Researcher: The target is a PepSY domain-containing protein: MYENYYHGNPRQMYRQRITKQQAQEIALNRVPGQIQHIDMDLENGVLVYEVFILTSDNRIIEVEILAKSGQILKVEQENDYD

The starting nanobody, numbered sequentially along its chain, is: EVQLVESGGGLVQPGGSLRLSCAASGFTFSSLMMGWFRQAPGQEREFVALIGRKGGGTDYEDSAKGRFTISRDNAKNTVYLQMNSLKPEDTGVYFCAAVTFSDSDDPLEYYWGQGTQVTVSS

Here is the predicted structure of the unmutated complex.
């Protein structure tokens, strides 16, 4: 049964979403810096991109973007000193 | 090698319950979203439930809401689907899926188990 253990994504589930590149562009427009990591997760029942950006002042900022639309849901500093 | 092994399927009467399990190996379990899909004969494989990497976020197809509960135990590398109030239209092969993020144009990719048969009939 090894020939079918990978099938790609089922388009019906999450067909309407922005691309990884679009999510990166949206995040960098809000938080200039260098992308360190990008991932996806399910939060509060919605699929999000999680984009982690290193700023010039050495902070890591997470930008959370709704995969369906590109709406920014959250901008948070990791290891926040505030 | 990624492996997903489903169990817990069977024959049940309408209104009954089943608990499906999926044992995972060959990857860092806590790094991936996990899901359940089902396929009736002659139909496409359809989404049932998805759970986030840490288990806090869940999503369900409309007919499963309020009847099915997806959960995961990251210490046991296992994802579950509790199915209550089963109906004949729930009949199908249920597949566990590990949802991975890749650098492809379509960043969601899936690893599938072999499936477990669920039959809801009198």
């Amino acid at each position: 049964m090894y020939e079918n253990y990978y099938h790609g994504n089922p388009r019906q589930m999450y067909r309407q979403r922005i691309t990884k590149q679009q999510a990166q562009e949206i995040a960098l427009n809000r938080v200039p810096g260098q992308i360190q990591h990008i991932d996806m997760d399910l939060e509060n029942g919605v699929l999000v991109y999680e984009v982690f950006i290193l700023t010039s002042d050495n902070r890591i900022i997470e930008v959370e973007i709704l995969a369906k639309s590109g709406q920014i849901l959250k901008v948070e500093q990791e290891n926040d000193y505030d | 090698e990624v492996q997903l092994v489903e169990s817990g399927g069977g024959l049940v009467q309408p209104g009954g319950s089943l608990r499906l399990s999926c044992a995972a190996s060959g990857f860092t379990f806590s790094s991936l979203m996990m899901g359940w899909f089902r396929q009736a004969p002659g139909q496409e494989r359809e989404f049932v439930a998805l759970i986030g990497r840490k288990g806090g976020g869940t999503d369900y197809e409309d007919s499963a809401k309020g009847r099915f509960t997806i959960s995961r135990d990251n210490a046991k590398n296992t994802v579950y689907l509790q199915m209550n109030s089963l109906k004949p239209e729930d009949t199908g092969v249920y597949f566990c899926a590990a949802v991975t993020f890749s650098d492809s144009d379509d960043p969601l990719e899936y690893y599938w188990g072999q499936g477990t048969q669920v039959t809801v009939s009198s």

Modeller: All structures and binding changes here are computed predictions, not measurements.

Researcher: The first round changes M to G at position 33 in the binder's CDR1, where methionine rests against target M40, D41, L42 and L47. Would that make predicted binding worse or better?

Modeller: Far worse, so the starting design remains the current lead. No reliable pose emerges. Glycine has no side chain, so it probably leaves that largely hydrophobic patch uncovered.

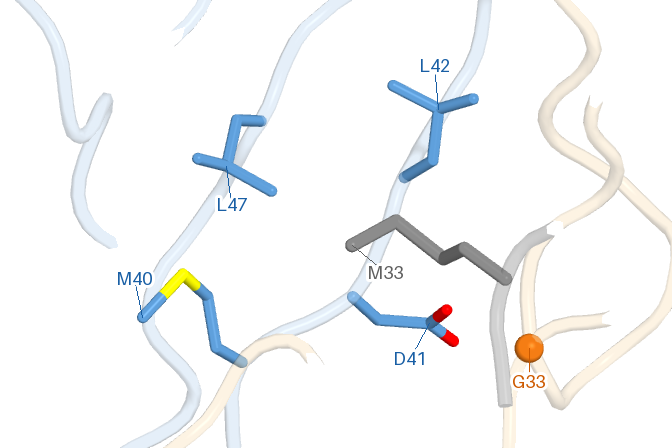
M to G at position 33 near target M40, D41, L42 and L47, with old side chains gray, new ones orange and target residues blue. Throughout, dashed lines are the polar contacts of just the one model drawn; the text counts only contacts that most of the models share.

Researcher: Next come M to F at position 33 and, in CDR2, G to I at 52 and R to Y at 53. G52 grazes target D41 and L42, while R53 forms salt bridges with target D39, D41 and E50. Is modelled binding up, down or flat?

Modeller: Sharply down, and the substitutions are dropped. The binder's placement is uncertain. Crowding and the loss of a positive charge beside acidic residues are both plausible, but cannot be separated.

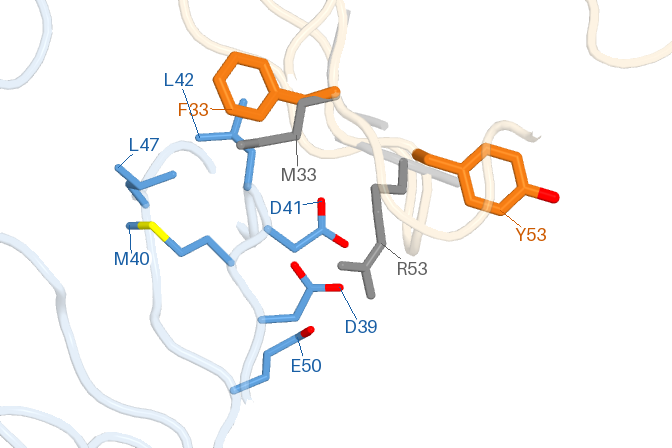
R to Y at position 53 and M to F at 33, overlaid on the earlier pose beside target D39, M40, D41, L42, L47 and E50.

Researcher: Take I to V at position 51 and G to L at 57 in CDR2, with E to D at 109 in CDR3. I51 and G57 skim target L42, G57 also N44, and E109 meets target Y6. Harmful or helpful?

Modeller: Harmful in the prediction, so the current lead stays. Leucine may be too bulky at 57, but there is no dependable pose to explain the loss.

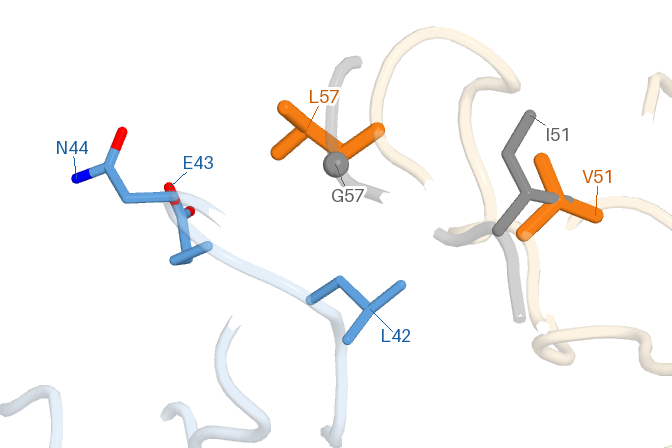
G to L at position 57 and I to V at 51, near target L42, E43 and N44.

Researcher: In CDR3, P107 lightly brushes target R17, M40 and Y49. Would P to D at position 107 make binding worse or better?

Modeller: Better, as modelled, and this becomes the current lead. D107 forms a salt bridge with target R17, a charge pairing proline cannot offer and the likely source of the gain. Binder D106 also adds backbone-mediated hydrogen bonds with target R17 and K20, and binder F101 reaches target Y49.

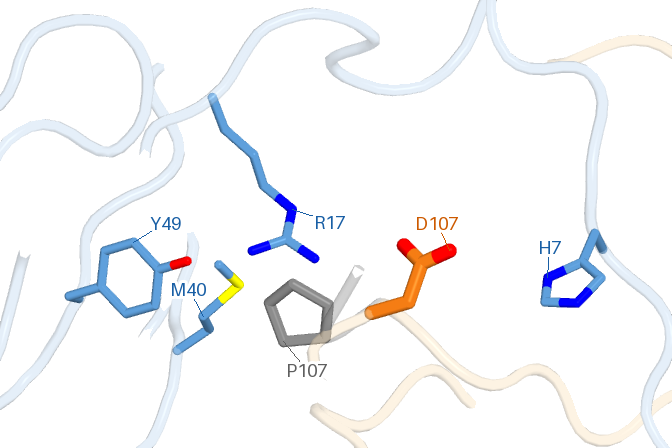
P to D at position 107, with target H7, R17, M40 and Y49.

Researcher: S102 in CDR3 has no lasting target contact. Up, down or flat after S to N at position 102?

Modeller: Predicted binding is about flat, and serine stays. Asparagine finds no steady partner either, which probably explains why this polar exchange matters little.

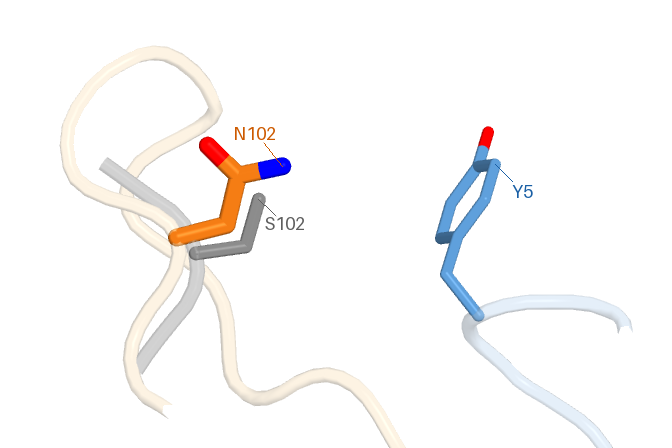
S to N at position 102, with target Y5.

Researcher: This CDR3 round combines D to F at position 103, D to G at 105 and D to S at 106. D103 pairs with target K20, D105 has no regular partner, and D106 holds target R17 and K20. Does that harm or help the complex?

Modeller: It is predicted to harm it and is not kept. The pose shifts, F103 has no stable contact, and S106 only grazes target R17 and T19. G105 gains a backbone hydrogen bond with target K20, and binder L108 meets target R17 and M40, but the lost salt bridges probably matter more.

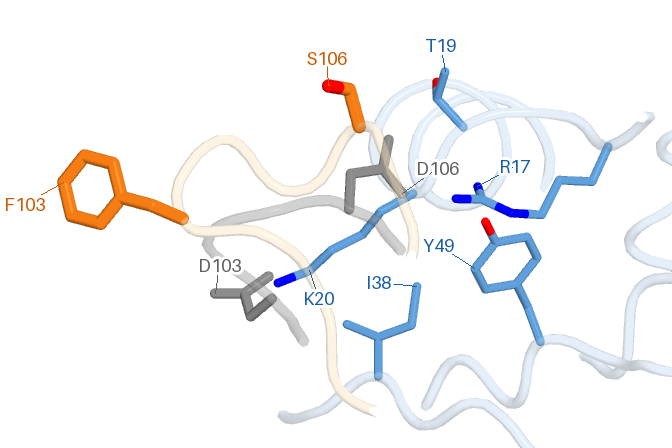
D to S at position 106 and D to F at 103, near target R17, T19, K20, I38 and Y49.

Researcher: Now G to L at position 52, G to N at 57 and, in CDR3, Y to V at 110. The glycines lie loosely along target D41 to G45, and Y110 leans on target M13. Would you expect worse or better binding?

Modeller: Far worse predicted binding, so the current lead stands. The variant cannot be placed with confidence. Both rounds that enlarge G52 fare badly, hinting at limited room, though neither isolates that substitution.

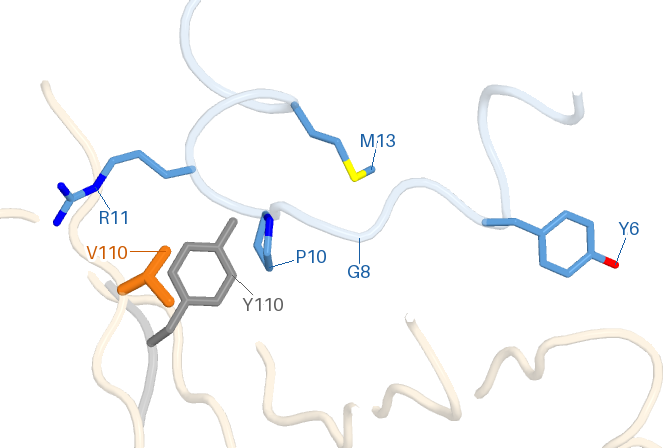
Y to V at position 110, with target Y6, G8, P10, R11 and M13.

Researcher: Consider S to R at position 31 in CDR1, G to S at 57 and D to E at 103. S31 has no steady partner, G57 skims target L42 to G45, and D103 pairs with target K20. Does binding go up, down or stay flat?

Modeller: Up in the prediction, and all three enter the current lead. R31 forms a salt bridge with target D39. S57 hydrogen-bonds to the backbone of target L42, N44 and G45 and nestles against L42 and E43. E103 trades the salt bridge for a backbone hydrogen bond to target K20 and contact with I38. A small hydroxyl seems well suited where the target's strand turns into a loop, but no substitution can take sole credit.

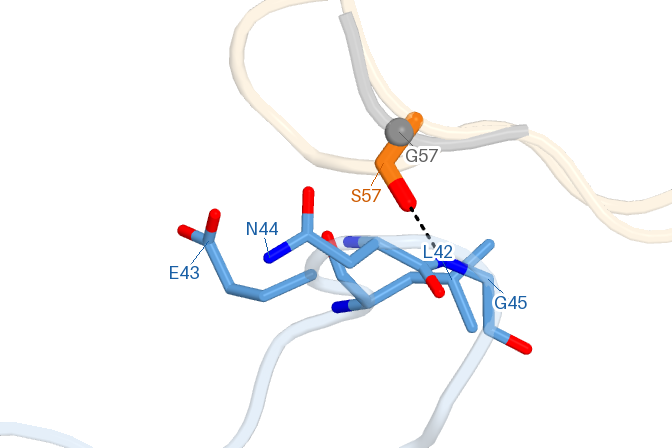
G to S at position 57, beside target L42, E43, N44 and G45.

Researcher: Y111 in CDR3 now touches target N4. Is Y to T at position 111 harmful or helpful?

Modeller: Neither; it is roughly neutral as modelled, and tyrosine stays. Threonine loses the contact, suggesting that this touch near the target's N-terminus contributes little.

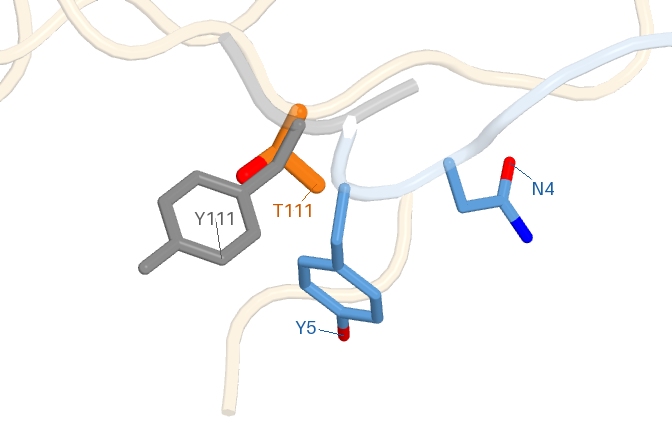
Y to T at position 111, with target N4 and Y5.

Researcher: F101 in CDR3 sits against target K20, I38, D39, M40 and Y49. Would F to L at position 101 bind worse or better?

Modeller: Worse, by prediction, so phenylalanine is retained. Leucine keeps those neighbours except D39. Binder S102 gains a backbone hydrogen bond to target K20, but binder S57, E103 and D106 lose interactions, including D106's salt bridge with target R17. The broad ring probably fills this site better and steadies the surrounding contacts.

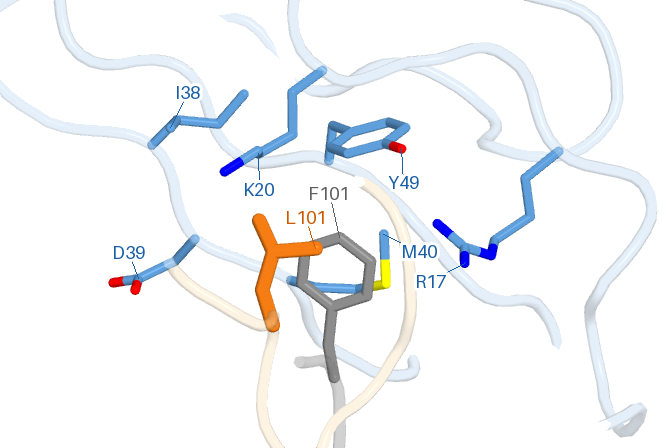
F to L at position 101, among target R17, K20, I38, D39, M40 and Y49.

Researcher: L50 in CDR2 contacts target Y14 and L42. Up, down or flat after L to Y at position 50?

Modeller: Computed binding is far down, and leucine stays. Tyrosine keeps Y14 but loses L42. Although binder R31 and M33 gain contacts, binder R53 loses its salt bridge to target D39, and binder D59 and E103 also give up interactions. A larger, more polar ring likely fits poorly between the target's helix and strand.

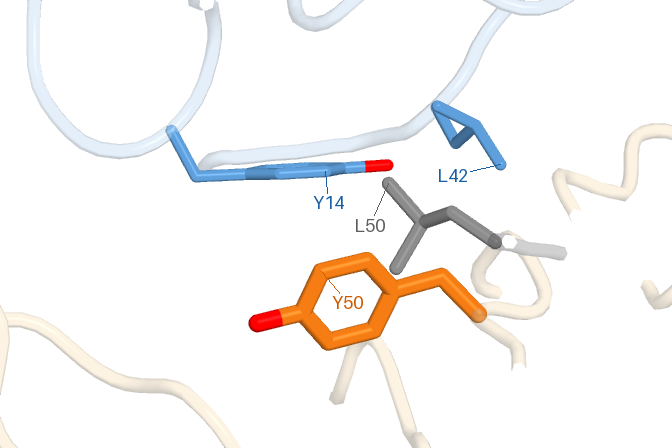
L to Y at position 50, with target Y14 and L42.

Researcher: Binder R53 pairs with target D39, D41 and E50 and makes backbone-mediated hydrogen bonds with M40 and D41. Is R to K at position 53 harmful or helpful?

Modeller: Helpful in the model, and K53 joins the current lead. It keeps the hydrogen bonds and the D39 and E50 salt bridges, and still lies against D41 without that charge pairing. Binder Y111 leaves target N4. The contacts alone don't explain the gain; the slimmer lysine may fit this acidic patch more easily.

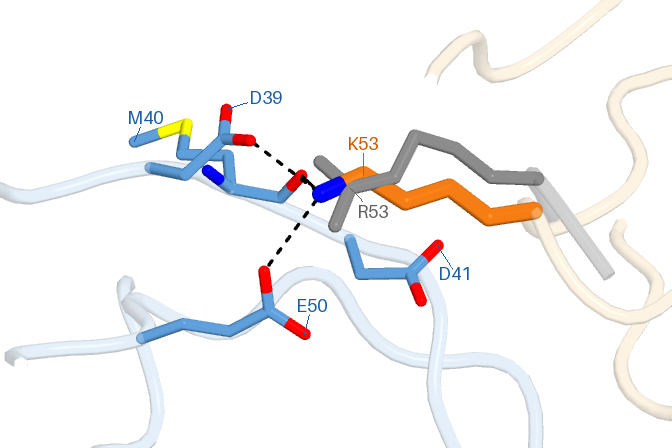
R to K at position 53, facing target D39, M40, D41 and E50.

Researcher: Next are K to R at position 53, S to G at 57 and E to D at 103. K53 holds the acidic patch, S57 the target backbone around N44, and E103 target K20, H37 and I38. Worse or better?

Modeller: Far worse in predicted binding, so none is kept. In a shifted pose, R53 pairs with target E50 but not D39, G57 lacks serine's hydrogen bonds, and binder F101 loses target I38. D103 regains its salt bridge with target K20, apparently too little to compensate. The individual effects remain entangled.

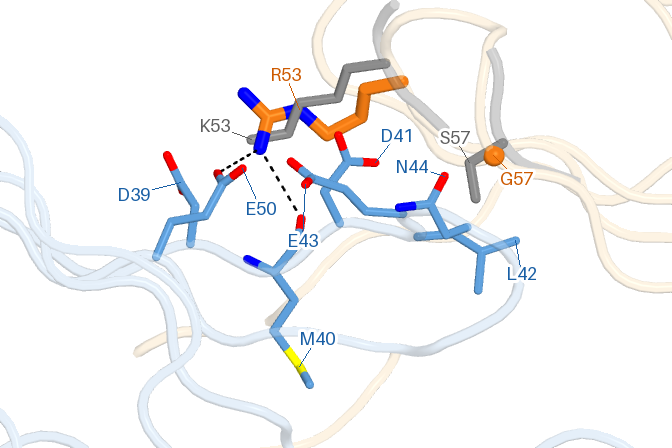
K to R at position 53 and S to G at 57, along target D39 to N44 and E50.

Researcher: Binder I51 only brushes target L42. Is binding up, down or flat after I to W at position 51?

Modeller: Down, as computed, leaving the current lead unchanged. Tryptophan hardly reaches L42 either. Framework residues F37, E44 and R45 gain target contacts, while binder S57 slips off target E43. The bulky ring may disturb CDR2, though the contacts give no clear cause.

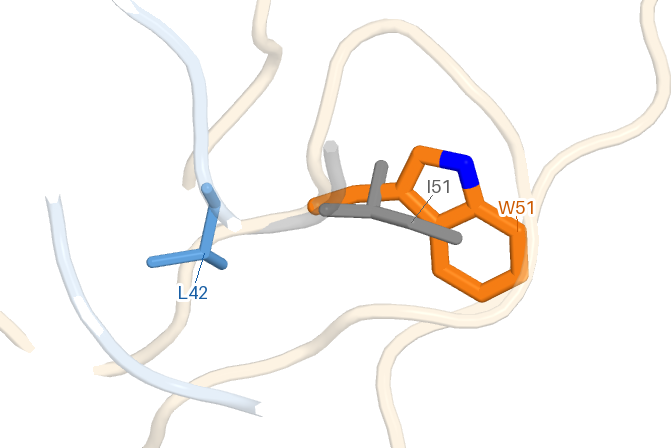
I to W at position 51, near target L42.

Researcher: Binder S57 hydrogen-bonds to the backbone of target L42, N44 and G45. Does S to T at position 57 harm or help?

Modeller: It harms the modelled complex, so serine stays. Threonine touches target E43 and N44 but keeps only the hydrogen bond to L42. Its extra methyl probably keeps the hydroxyl from settling into the loop.

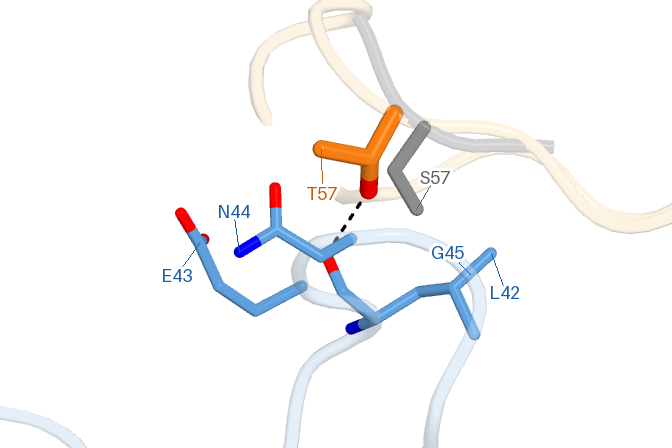
S to T at position 57, beside target L42, E43, N44 and G45.

Researcher: D59 in CDR2 hydrogen-bonds to target Y14 and rests on L42. Would D to M at position 59 make binding worse or better?

Modeller: Neither; predicted binding is about the same, and aspartate stays. The pose shifts, with methionine against target M13 and L42 and binder R45 hydrogen-bonding to target Y6 and R11. Target Y14 loses its hydrogen bond and its contact with binder L50, so gains and losses plausibly cancel.

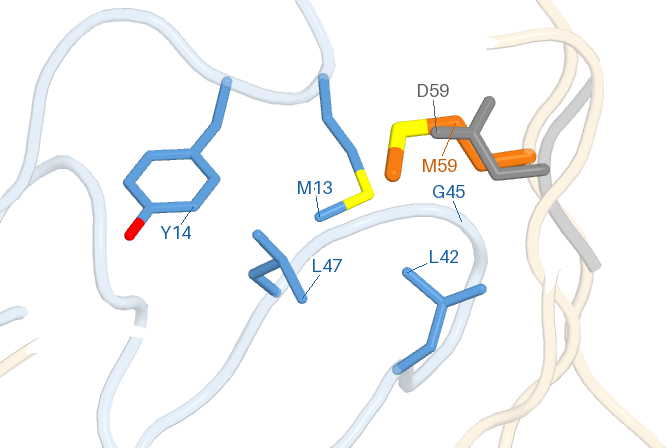
D to M at position 59, with target M13, Y14, L42, G45 and L47.

Researcher: Which design is best overall?

Modeller: The current lead, carrying R31, K53, S57, E103 and D107. It has a confidently modelled interface and is predicted to bind far better than the start: EVQLVESGGGLVQPGGSLRLSCAASGFTFSRLMMGWFRQAPGQEREFVALIGKKGGSTDYEDSAKGRFTISRDNAKNTVYLQMNSLKPEDTGVYFCAAVTFSESDDDLEYYWGQGTQVTVSS

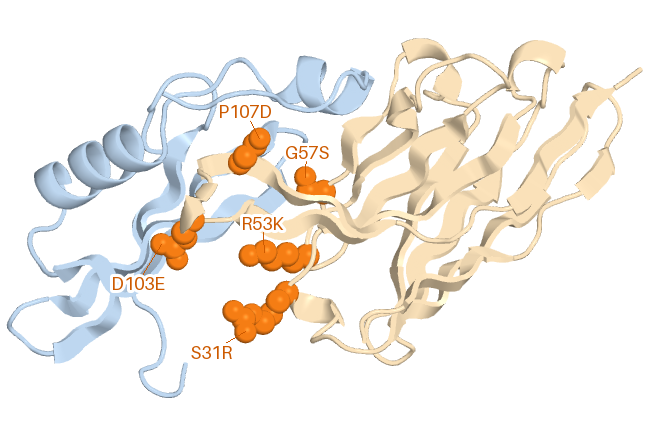
The whole final complex, with the target pale blue, the binder pale orange and side chains that differ from the start as orange spheres.

Researcher: What does this target want from a binder?

Modeller: The predictions favor hydrophobic cover for the target strand around M40 and L42, supplied by binder M33, L50 and F101. Around it they favor complementary charges: lysine at 53 facing target D39 and E50, and aspartates at 106 and 107 facing target R17. Serine at 57 supplies a small hydroxyl for the backbone of the target's loop. The case for binder R31 and E103 is less certain, since neither is changed alone and R31's salt bridge is absent from the final interface. Binder positions 59, 102 and 111 tolerate the substitutions tried.

The predictions argue against removing the side chain at 33, shrinking 101, placing large aromatics at 50 or 51, or branching at 57. More tentatively, from combined substitutions only, they favor leaving binder G52 small and keeping the charges at 53 and 106.